# Mutations in a minibinder against a Comamonadaceae putative transcriptional regulator

Target sequence: MKIGDLSARTGIATSAIRFYESRGLLPLADRGSNGYRIYGEADVKRLQIILLAQSFGLSIDALSAVFADEGHFSKDEMLAGLDTRLSEIGQLIRTLTVQRGELRRVRDTLAGQWDAGVCVDPQTLRGSGTARLGKKSLRATQSGLPHQDGRLPPSRR

Starting binder sequence: PSAAEQLRAIVDRVEAMARQAGGFTEPDRELVDEVRRLIDLIDRQGATPETAARLEALLERFFTRFEPYLIQLGVTATTLGGIYEELTQ

The predicted pose of the binder on its target:
Amino acid sequence: MKIGDLSARTGIATSAIRFYESRGLLPLADRGSNGYRIYGEADVKRLQIILLAQSFGLSIDALSAVFADEGHFSKDEMLAGLDTRLSEIGQLIRTLTVQRGELRRVRDTLAGQWDAGVCVDPQTLRGSGTARLGKKSLRATQSGLPHQDGRLPPSRR
Amino acid sequence: PSAAEQLRAIVDRVEAMARQAGGFTEPDRELVDEVRRLIDLIDRQGATPETAARLEALLERFFTRFEPYLIQLGVTATTLGGIYEELTQ
């Protein structure tokens, strides 16, 4: 089948199919007598695996490892890629849990200060993960290279 | 949202994430700016074969360079390809 038929069959845009092929995730298709690429049922199955794995967040490089042995599917490389992704998600959950806890603390501190009629002291909002450690890193992020990461006012008493 | 708006939002979000992480280089800025320029051109005037092919090549470089951020956003090559094809029809 031609790339348009493969796209219709899989629901994957032809630009994405070309990208996967350029990254070696599809075998280079044989060309017909007119020079067009010819795809088969093996390509449909390959694209379905790629789509599913990408939906779980596997990188293109992880998928390249899954098919590195002459295009043969490697169960071990798929499991390794999934284990890596699970570890990445676990680390993200830990980071977001810390951020959520710090945001909750800041919210409660502000609410308490306002209920007591106290002026906000920026020092009391400071968390260990948000501390400015040296002037260079935050000023260096103002634009292109580097970023500005919400340069906060200096702590005040 | 239109295909152009969706692509702009993805590009803006990826740039913000990359700038915050550090290591956003001058070539990165040039790539992002050129992607935006082509999105805007095609959105205003429609695609030609030349501008569509140029945007496709730029989006392949964009995906390759910024894949870790796109993964965090749940944006796959299939997602970008679909939006690109909608924009360039």

The site on the regulator includes a loop at Gly11 to Ala13, helical residues from Thr14 to Arg23, and a second patch between Leu51 and Ile60. The 89-residue binder meets it with helices 3 and 4 and the loop joining them. All structures and binding outcomes here are computed, and none is measured. Each design is built on the best design so far and compared with it.

## Serine in place of Ala77, alanine in place of Gly82

In helix 4, binder Ala77 packs against target Phe19 and Tyr20, while Gly82 grazes target Ala13. Note: this pair of mutations is expected to weaken the complex greatly. No reliable pose emerges. A hydroxyl may suit the aromatic patch poorly, or the added methyl may crowd the interface.

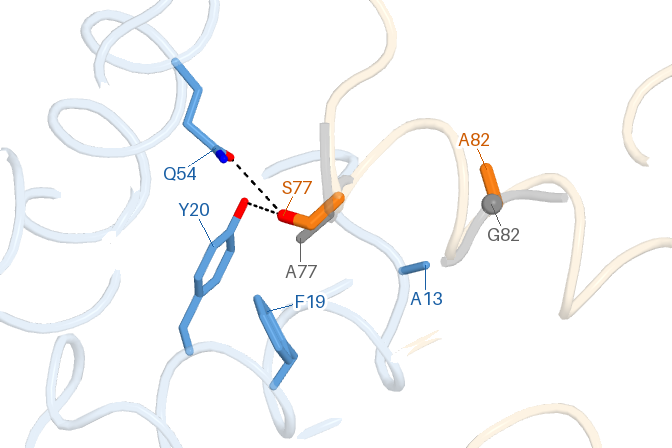
Ser77 and Ala82 with target Ala13, Phe19, Tyr20 and Gln54; close-ups show old side chains gray, new ones orange and target residues blue. These views use one predicted model apiece and draw its polar contacts as dashes; only those that persist from model to model count as bonds in the text.

## Tyrosine in place of Arg19, glycine in place of Ala77

Binder Arg19, in helix 1, has no lasting target contact, while Ala77 rests on target Phe19 and Tyr20. If both mutations were made, binding would probably be severely compromised. The pose becomes uncertain. Glycine removes a packing methyl and may loosen helix 4, though Tyr19 could also contribute.

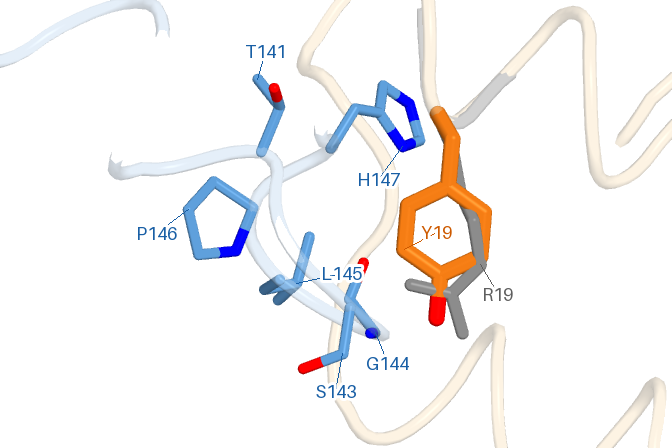
Binder Tyr19, overlaid on the earlier pose, with target Thr141 and Ser143 to His147.

## Glycine in place of Phe24 and of Glu56

The binder's loop residue Phe24 lies off the interface. Glu56, in helix 3, touches target Ser15 and forms a salt bridge with target Arg18. Together, the mutations yield a predicted binder about equivalent to the starting one, which is kept. Neither glycine holds a contact, the pose shifts, and binder Thr78 picks up target Ile12. The salt bridge appears dispensable in this setting.

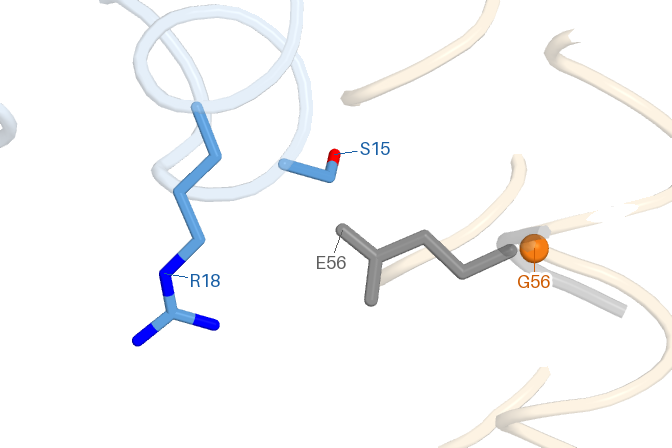
Gly56 in place of Glu56, with target Ser15 and Arg18.

## Valine in place of Ala18

Binder Ala18 sits in helix 1 without a steady target contact. Note: valine is expected to leave the complex about as strong, so it is not carried forward. The pose shifts, but valine makes no steady contact either, which likely explains the indifference.

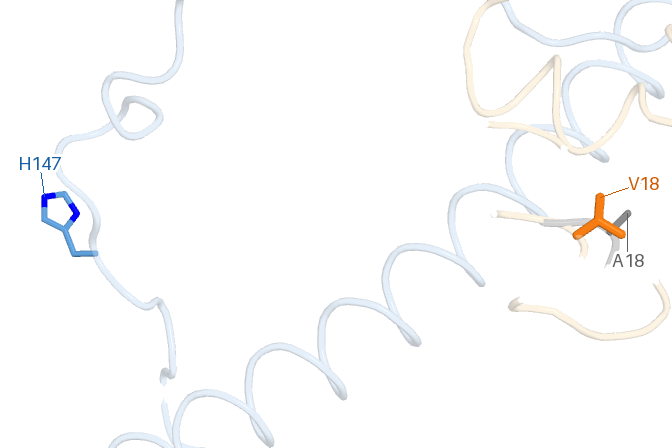
Binder Val18 with target His147.

## Tyrosine in place of Phe24, valine in place of Ala77

Binder Phe24 is off the interface, and Ala77 meets target Phe19 and Tyr20. If these mutations were made, binding would probably be little changed, and neither is kept. Tyr24 stays clear of the target. In a shifted pose, Val77 keeps the aromatic contacts and adds target Ala16, suggesting room for a slightly larger nonpolar group.

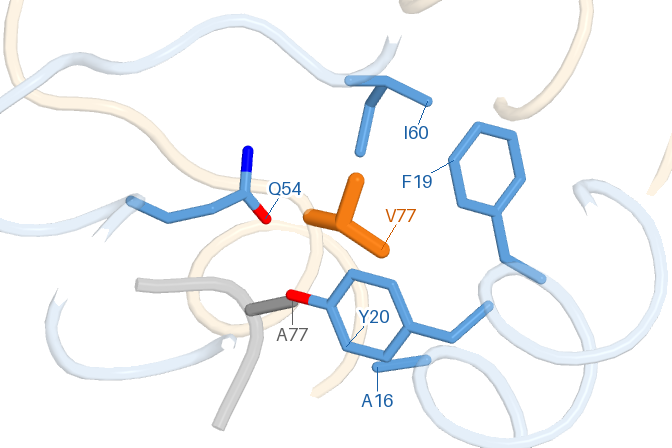
Val77 with target Ala16, Phe19, Tyr20, Gln54 and Ile60.

## Aspartate in place of Glu67

Binder Glu67, in helix 3, lies against target Ser59 and Ile60 and hydrogen-bonds to the latter's backbone. Aspartate yields a far looser binder in the prediction, with no dependable pose. The charge is the same, so the shorter side chain probably fails to reach that backbone.

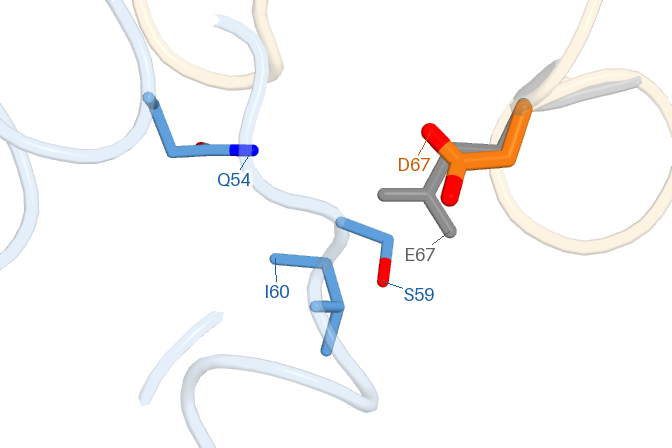
Asp67, overlaid on the earlier pose, with target Gln54, Ser59 and Ile60.

## Arginine in place of Glu85

Binder Glu85, in helix 4, touches target Ala13 and hydrogen-bonds to the backbones and side chains of target Thr14 and Ser15. Note: arginine is expected to weaken the complex sharply. No clear pose remains. A carboxylate suits the exposed backbone NH groups at the start of a helix, and arginine likely fails because it cannot accept their hydrogen bonds.

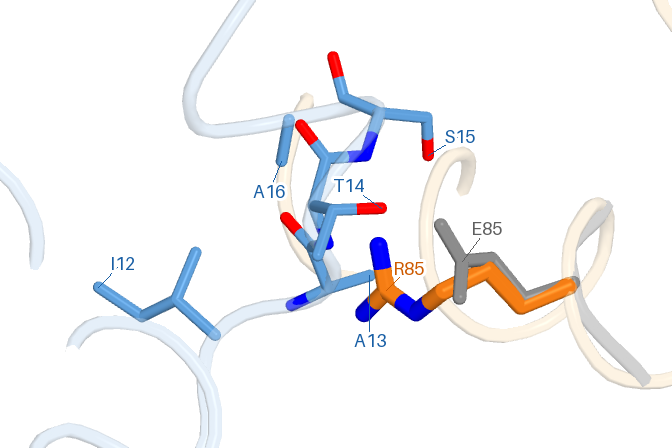
Binder Arg85, overlaid on the earlier pose, with target Ile12 to Ala16.

## Serine in place of Phe63, phenylalanine in place of Glu85

Binder Phe63, in helix 3, packs against target Phe19 and Ile60, while Glu85 bonds to target Thr14 and Ser15. If both were replaced, binding would probably be badly compromised. The model finds no trustworthy pose. The pair removes a nonpolar packing group and a hydrogen-bond acceptor, and either loss might suffice.

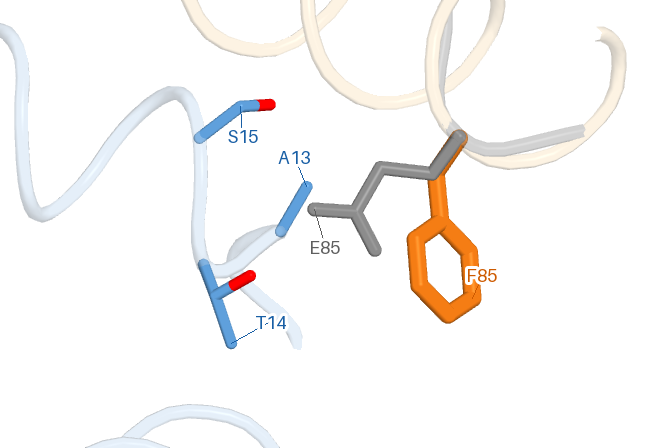
Phe85, overlaid on the earlier pose, with target Ala13, Thr14 and Ser15.

## Tyrosine in place of Ile71

Binder Ile71, in helix 3, rests on the target loop at Gly57 and Ser59. Tyrosine yields a much looser predicted binder, whose placement is uncertain. The long, rigid ring may not fit where isoleucine lies close to the loop.

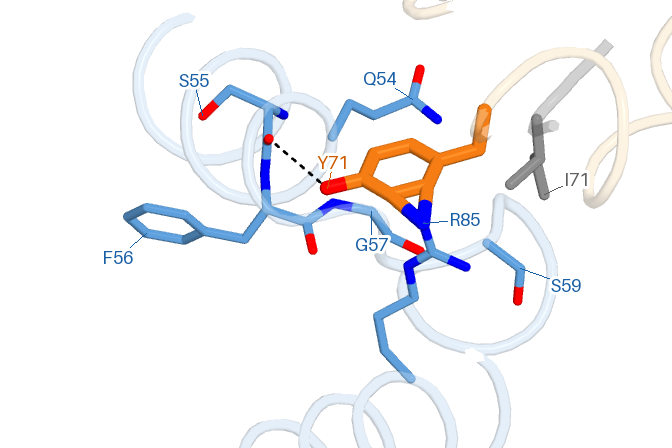
Tyr71 with target Gln54 to Gly57, Ser59 and Arg85.

## Phenylalanine in place of Glu60

Binder Glu60, in helix 3, lies against target Phe19. Note: phenylalanine is expected to strengthen the complex, and this becomes the best design so far. Phe60 retains that contact and adds target Ser15. An aromatic ring is probably a better neighbor for the target's ring than a charged carboxylate is.

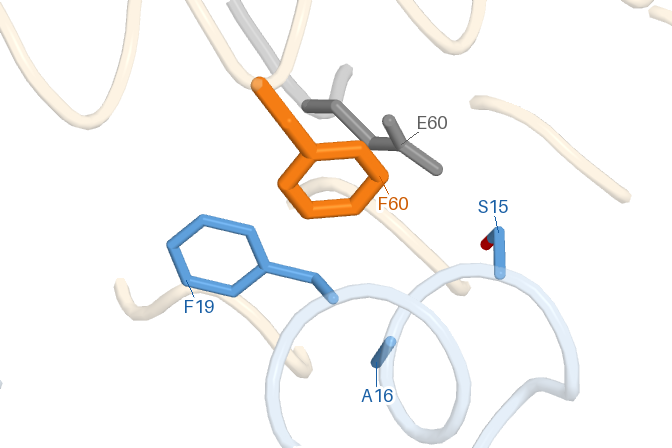
Binder Phe60 with target Ser15, Ala16 and Phe19.

## Leucine in place of Met17, phenylalanine in place of Gly81

Binder Met17, in helix 1, has no steady target contact. Gly81, in helix 4, makes a backbone hydrogen bond to target Ser15. If both mutations were made, binding would probably be improved, and both are carried forward.

Leu17 stays off the interface, while Phe81 covers target Ser15, Ala16 and Phe19. Binder Phe60 trades target Ser15 for Arg18 and Ser22, and binder Phe63 loses target Ile60. Filling the space above the glycine plausibly helps, though this design cannot separate the two mutations.

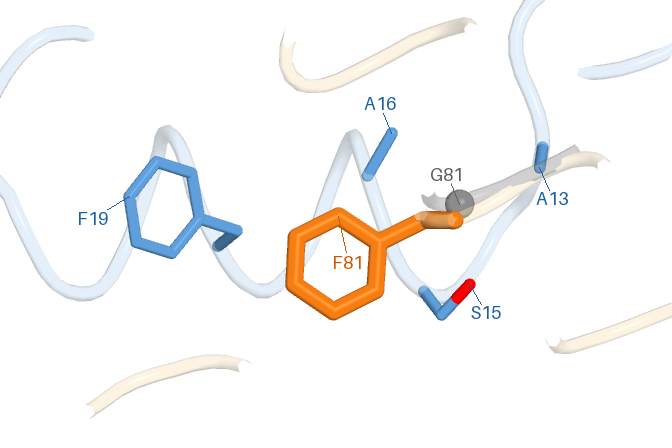
Phe81 with target Ala13, Ser15, Ala16 and Phe19.

## Leucine in place of Glu85

Binder Glu85 still touches target Ala13 and bonds to target Thr14 and Ser15. Leucine yields a looser predicted binder and is dropped. It only brushes Ala13. Binder Glu56 gains a hydrogen bond to target Ser15, while binder Thr64 loses one to target Arg23. As with arginine and phenylalanine here, the missing acceptor is the likely cost.

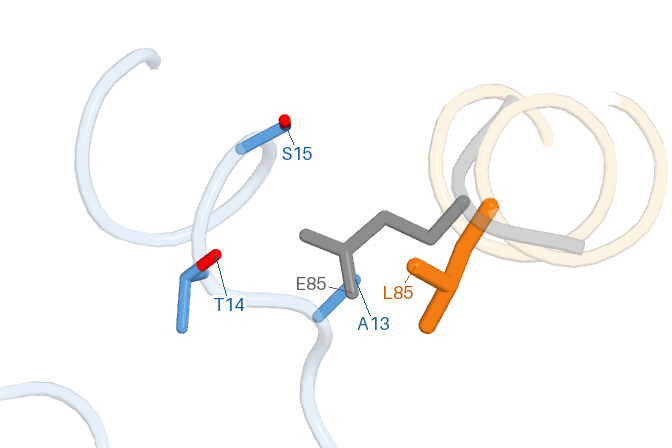
Leu85 with target Ala13, Thr14 and Ser15.

## Serine in place of Gln20, leucine in place of Phe81

Binder Gln20, in helix 1, is off the interface, while Phe81 covers target Ser15, Ala16 and Phe19. Note: the pair is expected to leave the complex essentially unchanged, and it is not adopted. Ser20 makes no steady contact, and binder Phe60 loses target Ser22. Leu81 covers the same patch and adds a backbone hydrogen bond to Ser15, so nonpolar bulk may matter more than aromaticity.

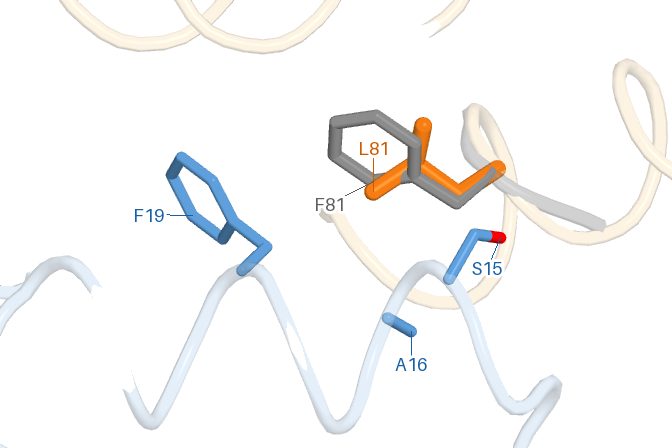
Leu81 with target Ser15, Ala16 and Phe19.

## Serine in place of Phe81

Binder Phe81 spans target Ser15, Ala16 and Phe19. If serine replaced it, binding would probably be heavily compromised. Ser81 hydrogen-bonds to Ser15 and the Ala16 backbone but no longer reaches Phe19. Binder Phe63 regains target Ile60, and binder Phe60 loses target Ser22. The new polar bonds apparently cannot repay the lost nonpolar packing.

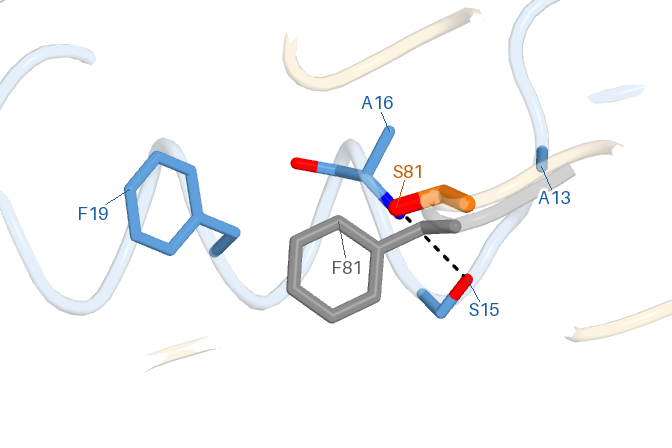
Ser81 with target Ala13, Ser15, Ala16 and Phe19.

## Isoleucine in place of Thr78, tyrosine in place of Phe81

Binder Thr78, in helix 4, touches target Ile12 and Leu51 and hydrogen-bonds to target Tyr20. Phe81 covers target Ser15, Ala16 and Phe19. The mutations together yield a looser binder in the model and are dropped. Both positions keep their neighbors, but Ile78 cannot make the hydrogen bond. That loss or a poorly accommodated Tyr81 hydroxyl could be responsible.

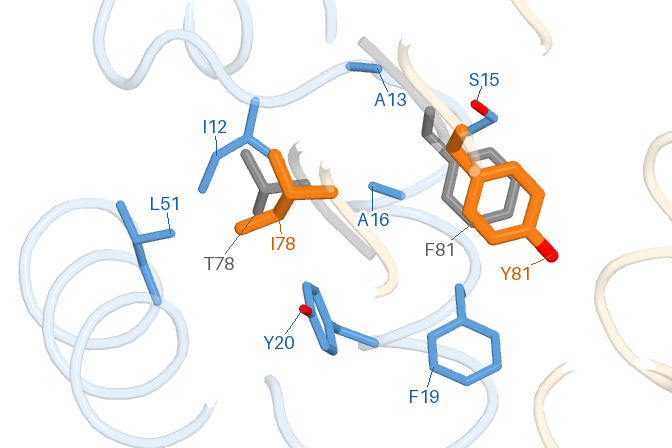
Ile78 and Tyr81 with target Ile12, Ala13, Ser15, Ala16, Phe19, Tyr20 and Leu51.

## Asparagine in place of Thr78

Binder Thr78 sits against target Ile12 and Leu51, bonded to target Tyr20. Note: asparagine is expected to strengthen the complex, giving a new best design so far. Asn78 keeps the packing and hydrogen-bonds to the backbone of target Ala13 instead. Its amide may find better geometry there than the threonine hydroxyl finds at Tyr20.

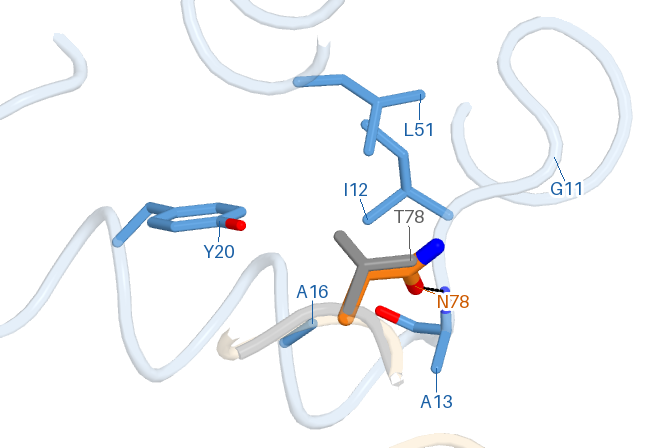
Asn78 with target Gly11, Ile12, Ala13, Ala16, Tyr20 and Leu51.

## Glutamate in place of Phe81

Binder Phe81 lies over target Ser15, Ala16 and Phe19. If glutamate replaced it, binding would probably be compromised, so phenylalanine stays. Glu81 hydrogen-bonds to Ser15 and touches Ala16 but loses Phe19. As with serine, polar bonding seems a poor exchange for covering that ring.

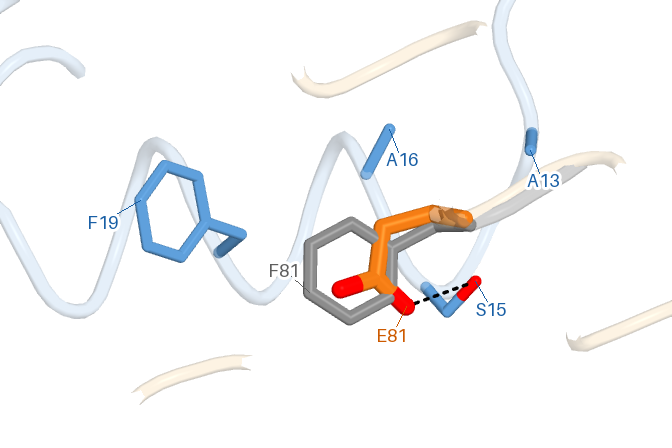
Glu81 with target Ala13, Ser15, Ala16 and Phe19.

## Arginine in place of Phe63

Binder Phe63 now packs against target Phe19 alone. Arginine yields a far looser predicted binder and is dropped. Arg63 still touches Phe19, and binder Glu56 gains a hydrogen bond to target Ser15, so the contacts do not explain the drop. Placing a charge among nonpolar rings may be costly.

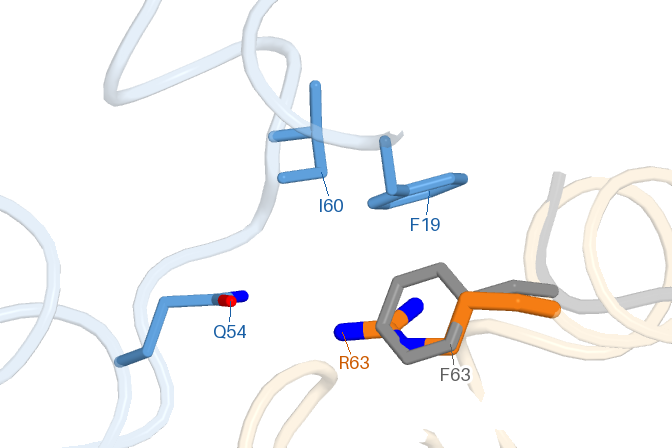
Arg63 with target Phe19, Gln54 and Ile60.

## The final design

The best design overall carries leucine in place of Met17, phenylalanine in place of both Glu60 and Gly81, and asparagine in place of Thr78. It is predicted to bind far better than the starting design, with a confidently modelled interface.

Final binder sequence: PSAAEQLRAIVDRVEALARQAGGFTEPDRELVDEVRRLIDLIDRQGATPETAARLEALLFRFFTRFEPYLIQLGVTANTLFGIYEELTQ

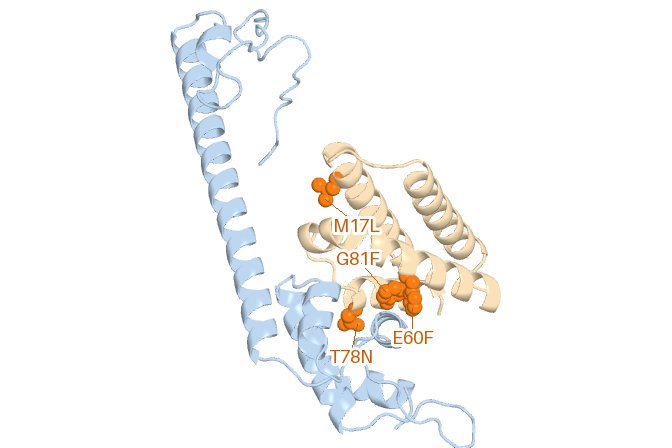
The whole final complex, with the target pale blue, the binder pale orange and side chains that differ from the start as orange spheres.

## What this target wants from a binder

The predictions favor a nonpolar cluster around target Phe19. On the binder, that means phenylalanine at 60 and 63, phenylalanine or perhaps leucine at 81, and alanine or perhaps valine at 77. Compact Ile71 suits the target loop at Gly57 and Ser59.

Around this cluster, they favor polar groups that reach the target's backbone: binder Glu67 to target Ile60, Asn78 to target Ala13, and Glu85 to target Thr14 and Ser15. The salt bridge from binder Glu56 seems less important.

The models argue against shortening Glu67, removing the carboxylate at 85, putting tyrosine at 71, or placing small polar or charged side chains at 63 or 81. Serine and glycine at 77 are also suspect, though each appears only alongside another mutation.